Q: What is the target here, and where does the antibody sit on it?
A: It is a MerR family transcriptional regulator from a candidate-phylum bacterium, possibly only one domain of it. Its sequence is: MMEKLFYSISEVSEMFEIPAHVLRYWEKEFPFLNPKKNRVGRRIYTEKEIEIVRLIKHLLYDEGYTIDGARKKILRKRGSIQLRLDEEGVARYELKKIKEELKSILKKLEG
The site combines the N-terminal stretch M1 to F6, the segment from K36 to K48, and Q82. It offers greasy side chains (L5, F6, V40, I44), many positive charges (K4, K36, R39, R42, K48) and two acids, E3 and E47. All structures and binding outcomes discussed here are calculated by a structure prediction model, not measured.

Q: The binder is an antibody Fv, numbered sequentially along each chain, with H: for heavy and L: for light; residues without a prefix belong to the target. The starting VH and VL are: VH: EVQLVESGGGLVQPGKSLKLSCEASGFTSNNDAAHWVRQAPGRGLESVAYIRLDSNITKYADAVKGRFTVSRDNAKNLLFLQMNILKSEDTAMYYCAREDNGLTYWGQGTMVTVSS VL: DIQMTQSPSSLPASLGDRVTINCQASQDIDDFLNWYQQKPGKAPKLLIYYASFLADGVPSRFSGSGSGRDSSFTISSLESEDIGSYYCQQLLYFPTTFGPGTKLEIK

Modelled complex:
């Protein structure tokens, strides 16, 4: 049986019944949801991104998590069958989080 | 520079097993997919297996399902193809390839010959 | 599986000729169509991706076009180093499938 390797954001929007602008918002809020853009700037979702969208939708809509709660849940569930996140991407996200916390602390000390 | 190098091919009898390796060098990320593609002597190109390097997703051509397993070790930059219950129709040059839009990167191939 | 066809299967041509190879998929593959060149004893080399974009380092005499089910590949002025076999490939569905190839020869 043929298995599609690439999906447009419109196809993902139809598949999950989630507006494309919400999917773009999730891309900003969930760093592990990072579809590549092709040569003409079109977002290309692979099965990895499909599984991530499915999980995000489940946590937010079925389980009632906040955005921050869902992000933390997915990051801590590393190694499950749902997906294997790129180790470099996870490290980059944690570093970005630490940098923002340090900036906030420095601002308070200067203030 | 980017390079893929296959190894592990050889002459084996039908029903036996063989494990191919593909060593990647020069890649800056593993946010793509890799493919095993084979080419029988004098024949065209045929997909064998697919693996995402950023998830646990694998896919297999019908001809090899249940017999072949693709796997990876990103820390060592290795891709593997475990081939079990080999048949004469598995005789081919086996290439590993990685996506960068198309299949941009290919190794030189490793020859697998299955003959009694 | 998506079947890919190519025409012609063999293409004798003279240096400087404009040559065109056609490819057809058994169903809609949008623009997920690639072209490869293969020299004897060598791995395939990507020339064109997404139907019309040149891969890095590929000369501008190569071009491609098409979408949906029909695609074509053109060499505007054949050079001696262009001898080899050419394959189209769809990469939208797994198994990714290749056309049967076109053998380009200098006559």
């Amino acid at each position: 049986m043929m298995e599609k390797l690439f999906y447009s954001i419109s196809e993902v929007s139809e598949m999950f019944e989630i507006p494309a602008h919400v999917l773009r918002y999730w891309e900003k809020e969930f760093p592990f949801l990072n579809p590549k853009k092709n040569r003409v700037g079109r977002r290309i979702y692979t099965e990895k991104e499909i599984e991530i969208v499915r999980l995000i939708k489940h946590l937010l809509y079925d389980e009632g998590y906040t955005i921050d709660g869902a992000r933390k849940k997915i990051l801590r569930k590393r190694g499950s069958i749902q997906l294997r996140l790129d180790e470099e991407g996870v490290a980059r996200y944690e570093l970005k989080k630490i940098k923002e916390e340090l900036k906030s602390i420095l601002k308070k000390l200067e203030g | 520079e980017v390079q893929l190098v296959e190894s592990g091919g050889g002459l084996v009898q039908p029903g036996k097993s063989l494990k191919l390796s593909c060593e990647a060098s020069g890649f800056t990320s593993n946010n793509d997919a890799a493919h095993w593609v084979r080419q029988a002597p004098g024949r065209g190109l045929e997909s064998v297996a697919y693996i995402r390097l950023d998830s646990n997703i694998t896919k297999y051509a019908d001809a090899v399902k249940g017999r072949f397993t693709v796997s990876r070790d990103n820390a060592k930059n290795l891709l593997f193809l475990q081939m079990n219950i080999l048949k004469s129709e598995d005789t081919a040059m086996y290439y590993c390839a990685r996506e960068d839009n198309g299949l941009t990167y290919w190794g030189q191939g490793t020859m697998v010959t299955v003959s009694s | 599986d998506i079947q890919m066809t190519q025409s012609p299967s063999s293409l004798p041509a003279s240096l400087g000729d404009r040559v065109t190879i056609n490819c057809q998929a058994s169903q809609d593959i949008d623009d997920f169509l690639n072209w490869y060149q293969q020299k004897p004893g060598k791995a395939p080399k990507l020339l064109i991706y997404y139907a019309s974009f040149l891969a890095d380092g590929v000369p501008s005499r190569f071009s491609g076009s098409g979408s949906g089910r029909d695609s074509s590949f053109t060499i505007s002025s054949l050079e001696s180093e262009d001898i080899g076999s050419y394959y189209c490939q769809q990469l939208l569905y797994f198994p990714t499938t290749f056309g049967p190839g076109t053998k380009l020869e200098i006559k």
How does this design hold the site?
A: In the model, the heavy chain covers K36 and the T46 to K48 stretch. H:D54 forms a salt bridge with K48, H:K59 pairs with E3 and E47, and H:I57 lies against E47 and K48. The light chain covers the N-terminus: L:F32 meets F6, L:F94 meets L5, and L:L92 and L:F94 make backbone hydrogen bonds with L5 and E3.

Q: Take H:S29→W, H:N31→A and L:Y93→G together. What happens?
A: The calculation strongly disfavors this mutant. H:S29 has no steady target contact, but H:N31 hydrogen-bonds to K36 through both backbone and side chain, and L:Y93 covers M2, E3 and K4. Alanine and glycine give up those side-chain groups, which may contribute to the loss. The new pose is too uncertain to read, and the three replacements can't be separated.

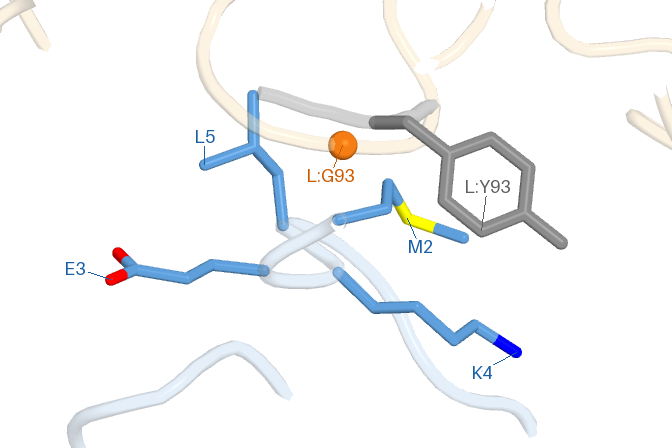
L:Y93→G near M2, E3, K4 and L5, with the old side chain in gray, the new one in orange and the target in blue. Only one of the repeated predictions is pictured each time, with dashes for its possible hydrogen bonds; the description keeps to bonds found in a majority of the models.

Q: Next, H:I57→Y alone, still on the starting design?
A: It is a much poorer predicted binder. H:I57 rests on E47 and K48; tyrosine contacts E3 and E47 instead, with a hydrogen bond to E3. Nearby, H:S55 gains a hydrogen bond to E47 but leaves K48, while H:K59 loses its packing on L5 and its salt bridge with E47. The larger ring probably disturbs these neighbors, and its new hydrogen bond doesn't make up for that.

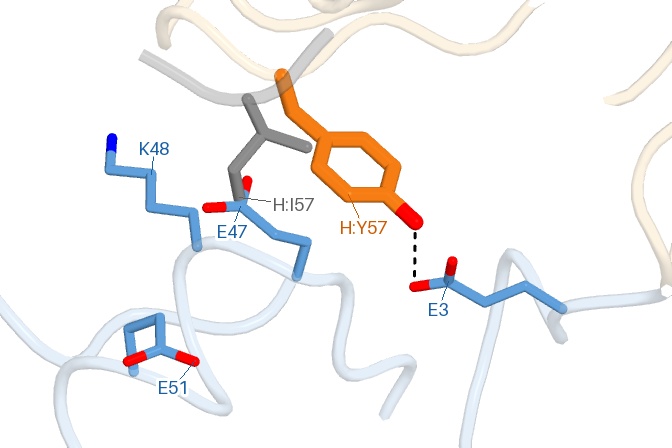
H:I57→Y beside E3, E47, K48 and E51.

Q: And H:R52→L, H:E99→V and L:F94→H as a set?
A: This set is expected to hurt badly. H:R52 packs against T46, H:E99 only grazes F6, and L:F94 covers L5 while its backbone bonds to E3. Histidine is more polar than phenylalanine, so it may suit L5 less well. That remains a guess, because the mutant has no trustworthy pose and nothing isolates any one replacement.

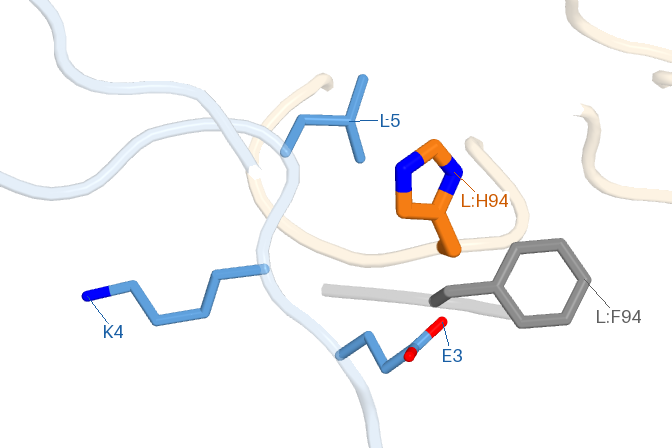
L:F94→H near E3, K4 and L5.

Q: What does H:R52→Y do by itself?
A: It is disfavored by the calculation, by a clear margin. Locally it looks richer: tyrosine packs on T46 and K48 and hydrogen-bonds to T46 and to the backbone of E47. Elsewhere, H:N31 loses its side-chain hydrogen bond and packing on K36, and L:Y49 no longer packs on R39. The bulky ring may gain its own contacts at its neighbors' expense.

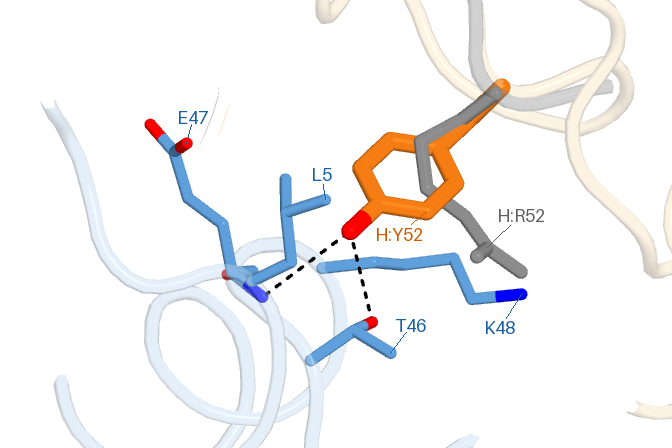
H:R52→Y with L5, T46, E47 and K48.

Q: Now the light chain, with L:F32→Y and L:T96→V together?
A: The pair is a better predicted binder, so both replacements enter the working design. Tyrosine still packs on F6, as phenylalanine does, which fits an aromatic side chain being welcome there. L:V96 touches L5 only lightly, where threonine has no steady contact. L:D30 loses its salt bridge with R42, so the contacts don't explain the gain, and the credit can't be divided.

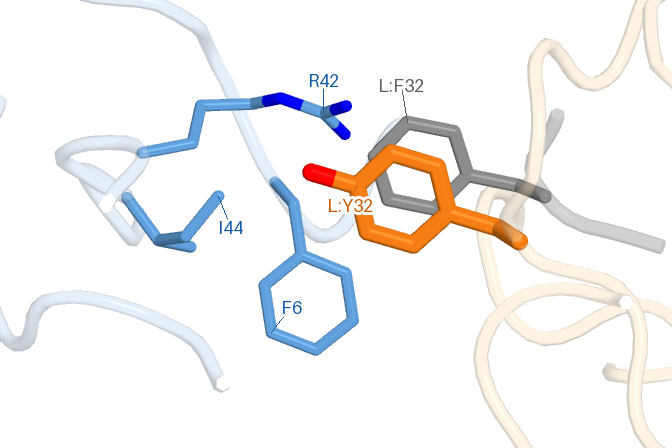
L:F32→Y near F6, R42 and I44.

Q: On that design, what about H:R52→I, H:N56→D and L:L91→I?
A: The calculation favors this mutant too, and all three replacements are carried forward. H:I52 packs on K48, where arginine packs on T46. H:D56 comes only marginally close to Q82, and L:I91 keeps its predecessor's contact with F6. Two contacts disappear: H:N31 on K36 and L:L92 on F6. Removing arginine's charge can't be the whole story, since H:Y52 does that as well and is poorer. The contacts leave the gain unexplained and unassigned.

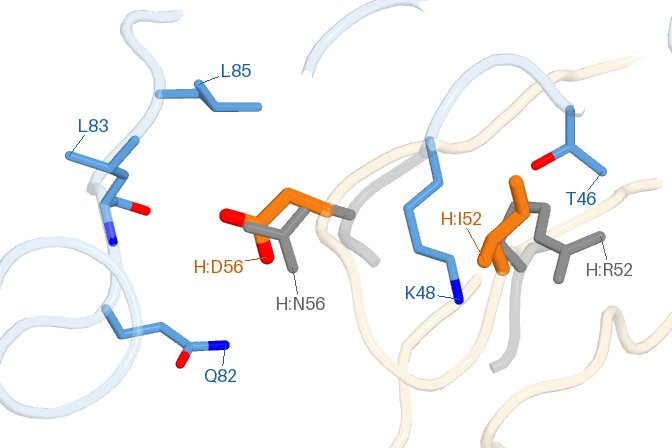
H:R52→I and H:N56→D near T46, K48, Q82, L83 and L85.

Q: Does adding H:A33→H, H:D100→W and L:S52→A change the picture?
A: It is a poorer predicted binder, so the working design stays put. H:A33 has no steady contact, whereas histidine packs on F6 and T46. H:N31 also regains K36, and L:L92 regains F6. Neither H:W100 nor L:A52 reaches the target steadily. More contacts accompany a worse result; histidine's extra bulk may carry a cost that a contact list doesn't show.

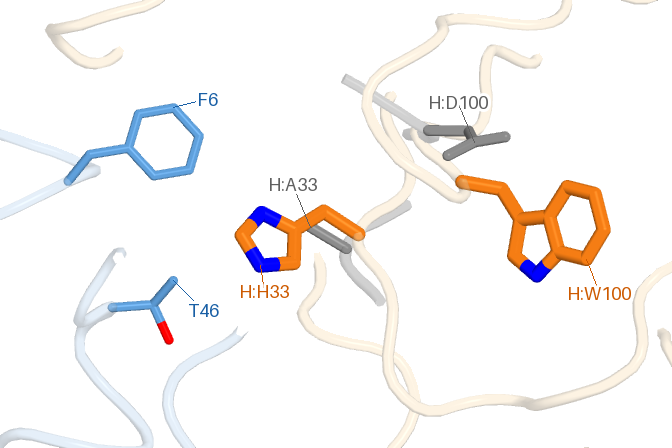
H:A33→H and H:D100→W, with F6 and T46.

Q: Then H:D100→W without the other two?
A: The calculation is indifferent: this mutant comes out about level with the working design, which is kept. Tryptophan, like the aspartate before it, has no steady target contact. L:L92 gains packing on F6 while H:K59 loses packing on E3. In this background, then, H:W100 alone doesn't account for the previous mutant's deficit.

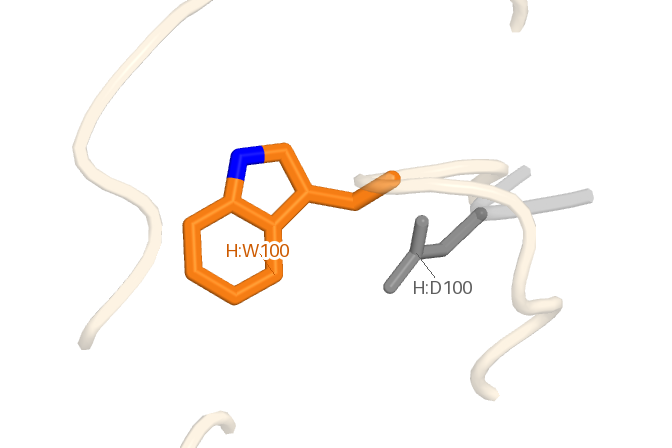
H:D100→W with the old binder laid onto the new pose, no target residue being close enough to draw.

Q: What if H:D100→W is joined by L:S52→A and L:F53→Y?
A: Again there is no real change, and nothing is carried forward. L:Y53 keeps the packing on V40 that phenylalanine has, and positions H:100 and L:52 stay without steady contacts. H:D32 gains a salt bridge with K36, and H:D56 gains one with R84, yet neither brings a predicted advantage. Since H:W100 and L:A52 are tolerated here, suspicion for the earlier loss shifts toward H:H33, though not conclusively.

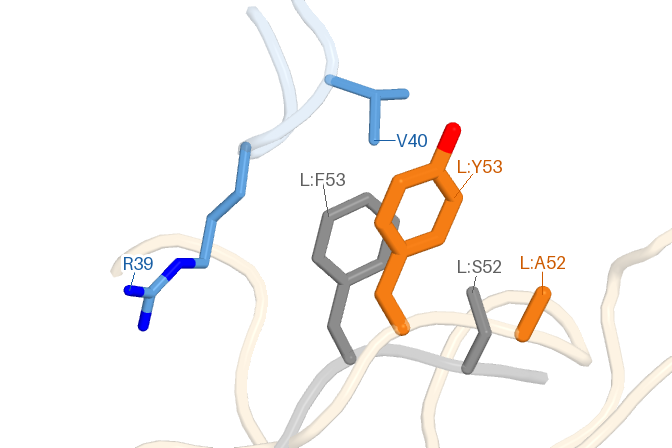
L:S52→A and L:F53→Y beside R39 and V40.

Q: How does L:Y50→T fare alone?
A: It is expected to help, and it joins the working design. The tyrosine packs on N38, while the smaller threonine has no steady target contact. This single replacement earns the credit, but the contacts don't say why. The lesson is that a visible contact isn't necessarily a useful one.

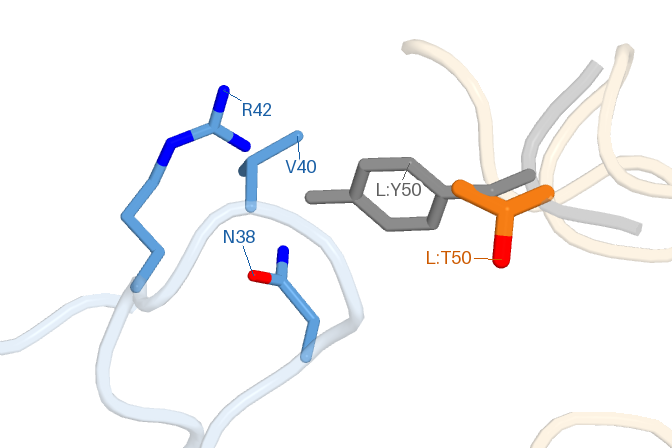
L:Y50→T near N38, V40 and R42.

Q: With L:T50 in place, what about H:A33→H and L:F53→Y?
A: This mutant is strongly disfavored by the calculation. H:H33 packs on T46, and L:Y53 sits on V40, where phenylalanine now packs on R39. H:D54 loses its backbone hydrogen bond to Q82. As before, a new histidine contact comes with a loss, perhaps because the larger side chain disturbs the surrounding fit, but the tyrosine could also contribute.

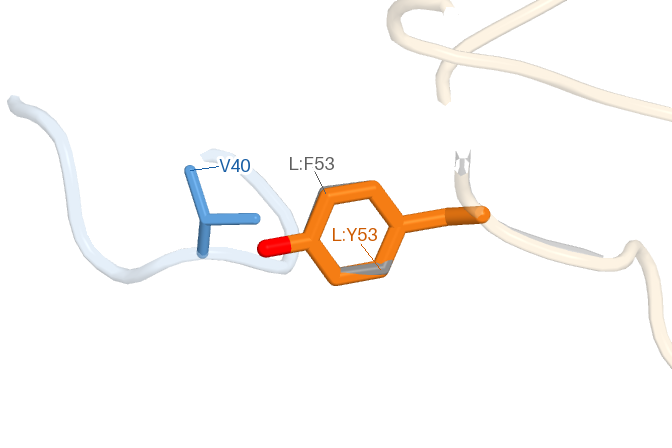
L:F53→Y near V40, with the old binder laid onto the new pose.

Q: What does H:D54→A show?
A: Removing that side chain is expected to hurt badly. H:D54 packs on K48, forms a salt bridge with it, and bonds to Q82 through its backbone. Alanine only brushes K48 and I81, and all three interactions vanish. L:D31 gains a salt bridge with R42 and L:F53 packs on V40, without rescuing the design. The likeliest reason is the lost negative charge opposite K48, and here a single replacement is responsible.

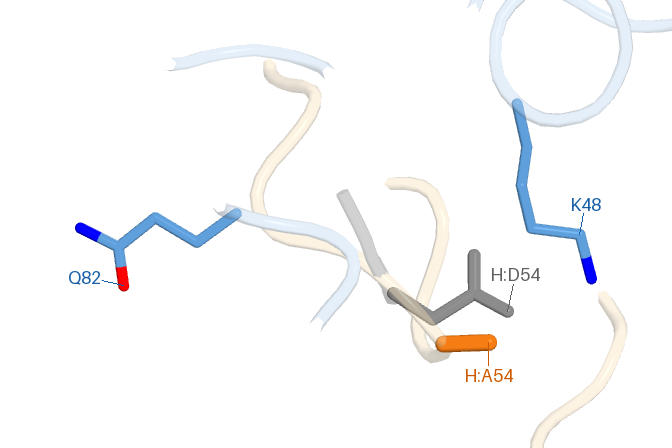
H:D54→A beside K48 and Q82.

Q: And H:D100→W, H:G102→A and L:F53→Y combined?
A: The combination is a plainly poorer predicted binder. This time H:W100 does reach the target, packing on F6, K36, I44 and T46, and H:N101 joins it on F6. L:Y53 meets V40, and L:D31 pairs with R42. In exchange, two backbone hydrogen bonds go: H:N31 to K36 and H:D54 to Q82. The large new aromatic contact may come at the cost of those anchors.

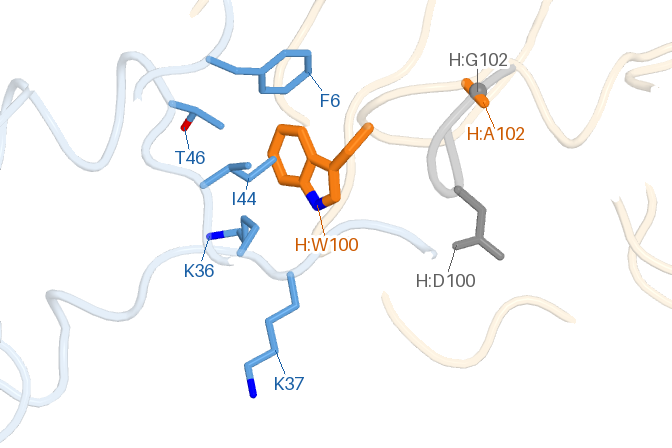
H:D100→W and H:G102→A near F6, K36, K37, I44 and T46, with the old binder laid onto the new pose.

Q: What of H:A33→H with H:G102→A?
A: It falls far short of the working design in the calculation. Histidine again packs on T46, while H:A102, like the glycine, makes no steady contact. Salt bridges appear from H:D32 to K36 and from L:D31 to R42, and L:F53 adds V40, but H:D54 loses its backbone bond to Q82. Histidine's size is again a plausible problem, though H:G102→A is not tested alone.

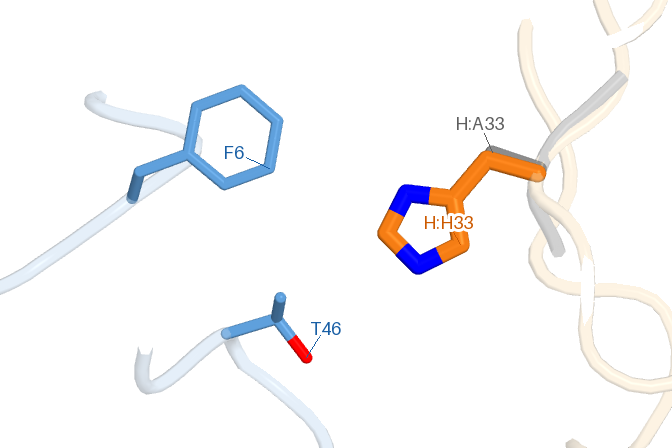
H:A33→H near F6 and T46, with the old binder laid onto the new pose.

Q: Does H:D100→W with H:G102→A do better when L:F53 is left alone?
A: No, the pair is still expected to hurt, by a plain margin. The binder shifts on the target, and H:W100 packs on F6, K36 and I44. L:D31 pairs with R42, and L:F53 moves from R39 to V40. H:D54 loses its packing on K48 and its bond to Q82. So L:Y53 isn't needed for a loss; tryptophan's bulk may favor the shifted placement, but alanine's share is unknown.

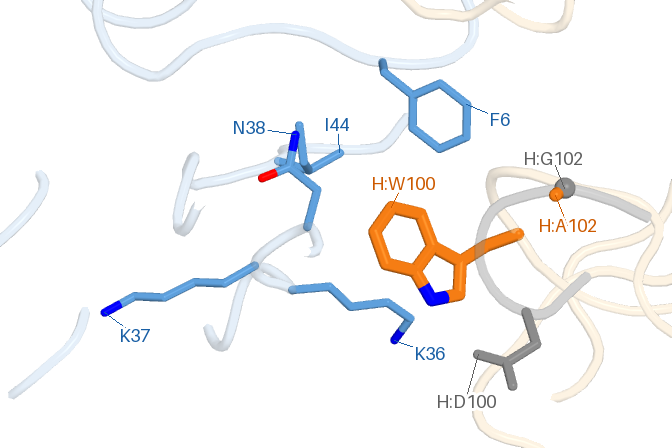
H:D100→W and H:G102→A near F6, K36, K37, N38 and I44, with the old binder laid onto the new pose.

Q: Consider H:I52→L, H:E99→Y and L:L92→P.
A: This is a far poorer predicted binder, again with a shifted pose. H:L52 packs on T46 instead of K48, H:Y99 still only skims F6, and L:P92 keeps K4 and the backbone bond with L5 while adding F6. H:N101 and L:D31 gain contacts with R39 and R42. Lost are H:D54's bond to Q82, L:Y49's to R39 and L:F53's packing on R39. The contacts don't show which replacement is to blame.

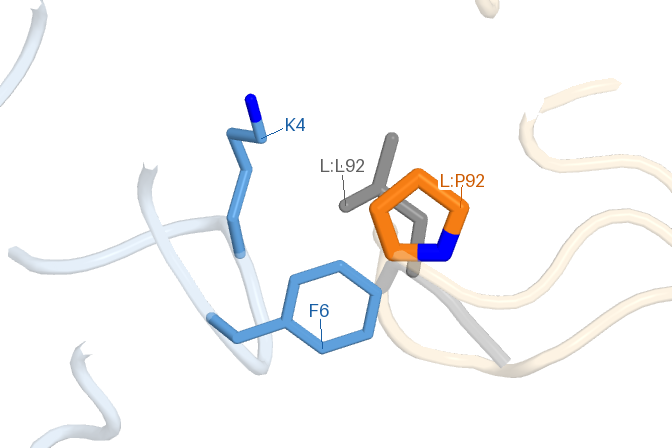
L:L92→P beside K4 and F6.

Q: And H:I52→Q, H:E99→M and L:F94→V?
A: The calculation disfavors it heavily. H:Q52 leaves K48 and hydrogen-bonds to R84; H:M99 barely reaches F6; L:V94 keeps its backbone bond with E3 and packs on E3 and L5. The pose shifts, bringing H:L103 to R39, L:D31 to R42 and L:F53 to V40. H:D54 loses its packing on K48 and its Q82 bond, and H:I57 leaves E47. Valine's smaller surface may suit L5 less well, but the three changes remain entangled.

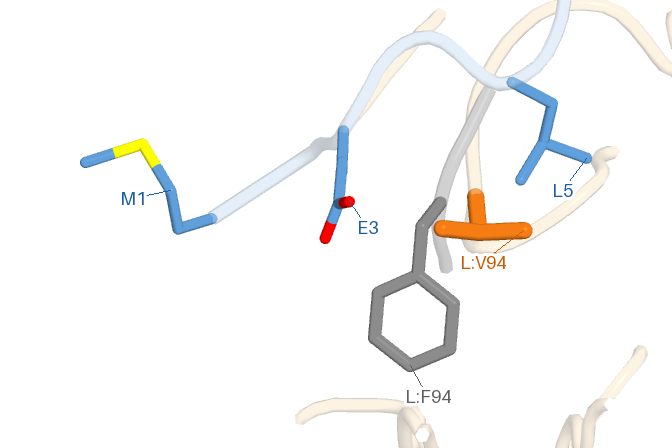
L:F94→V near M1, E3 and L5.

Q: Finally, H:I57→F and L:Y32→T?
A: The pair is much worse in the calculation, and the working design stands. The isoleucine packs on E47 and K48, and L:Y32 packs on F6. Threonine lacks the aromatic ring that faces F6, a plausible part of the loss. No reliable pose shows what replaces these contacts, and the two effects can't be separated.

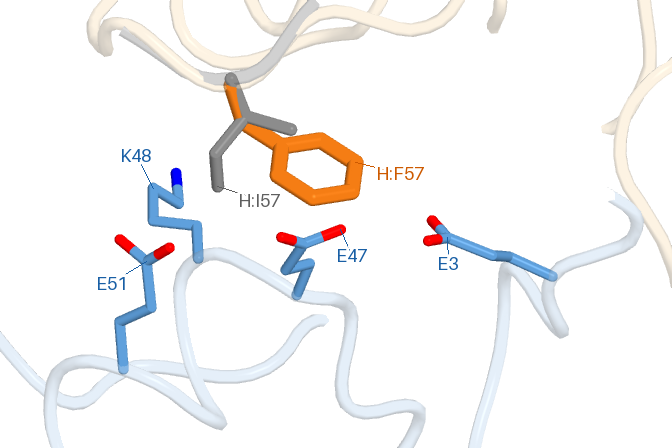
H:I57→F near E3, E47, K48 and E51, with the mutant laid onto the earlier design's pose.

Q: Which design is best overall?
A: It is the one carrying H:R52→I, H:N56→D, L:F32→Y, L:Y50→T, L:L91→I and L:T96→V. It is a far better predicted binder than the start, with a confidently modelled interface, though whether it really binds is unknown. Its VH and VL are: VH: EVQLVESGGGLVQPGKSLKLSCEASGFTSNNDAAHWVRQAPGRGLESVAYIILDSDITKYADAVKGRFTVSRDNAKNLLFLQMNILKSEDTAMYYCAREDNGLTYWGQGTMVTVSS VL: DIQMTQSPSSLPASLGDRVTINCQASQDIDDYLNWYQQKPGKAPKLLIYTASFLADGVPSRFSGSGSGRDSSFTISSLESEDIGSYYCQQILYFPVTFGPGTKLEIK

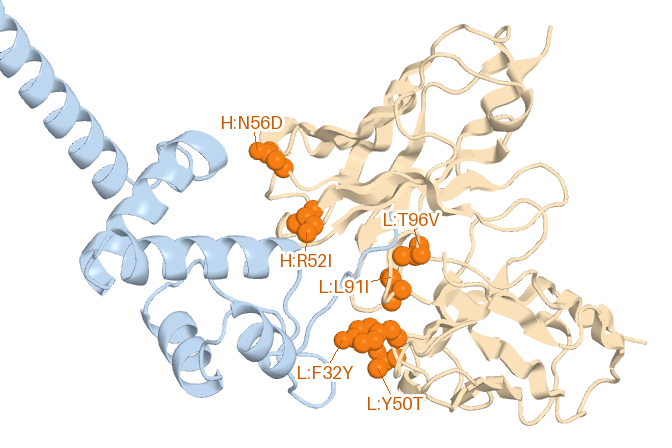
The whole final complex, with the target in pale blue, the binder in pale orange and the side chains that differ from the start as orange spheres.

Q: So what does this target want from a binder?
A: The predictions favor an acid opposite K48: H:D54 is the clearest anchor, because its replacement by alanine alone is heavily disfavored. Beside it, H:57 favors isoleucine; tyrosine alone is much poorer, and phenylalanine fails in a pair. H:K59 complements E3 and E47 with its positive charge, though it is never replaced. At H:52, isoleucine belongs to a favored set, tyrosine alone is poorer, and leucine and glutamine appear only in losing combinations.

On the light chain, an aromatic residue at L:32 suits F6, with tyrosine in a favored pair and threonine in a poor one. Keeping L:F94 over L5 and L:Y93 over M2, E3 and K4 is prudent, since their replacements occur only in losing sets. L:50 favors threonine over tyrosine even though a contact is lost.

What to avoid is bulk added for its own sake. Histidine at H:33 gains contacts in every mutant that carries it, yet all are poorer. Tryptophan at H:100 is neutral alone in an earlier background and poorer alongside H:G102→A later. The predictions favor preserving the charge pairing at K48 and the fit around it over collecting extra contacts.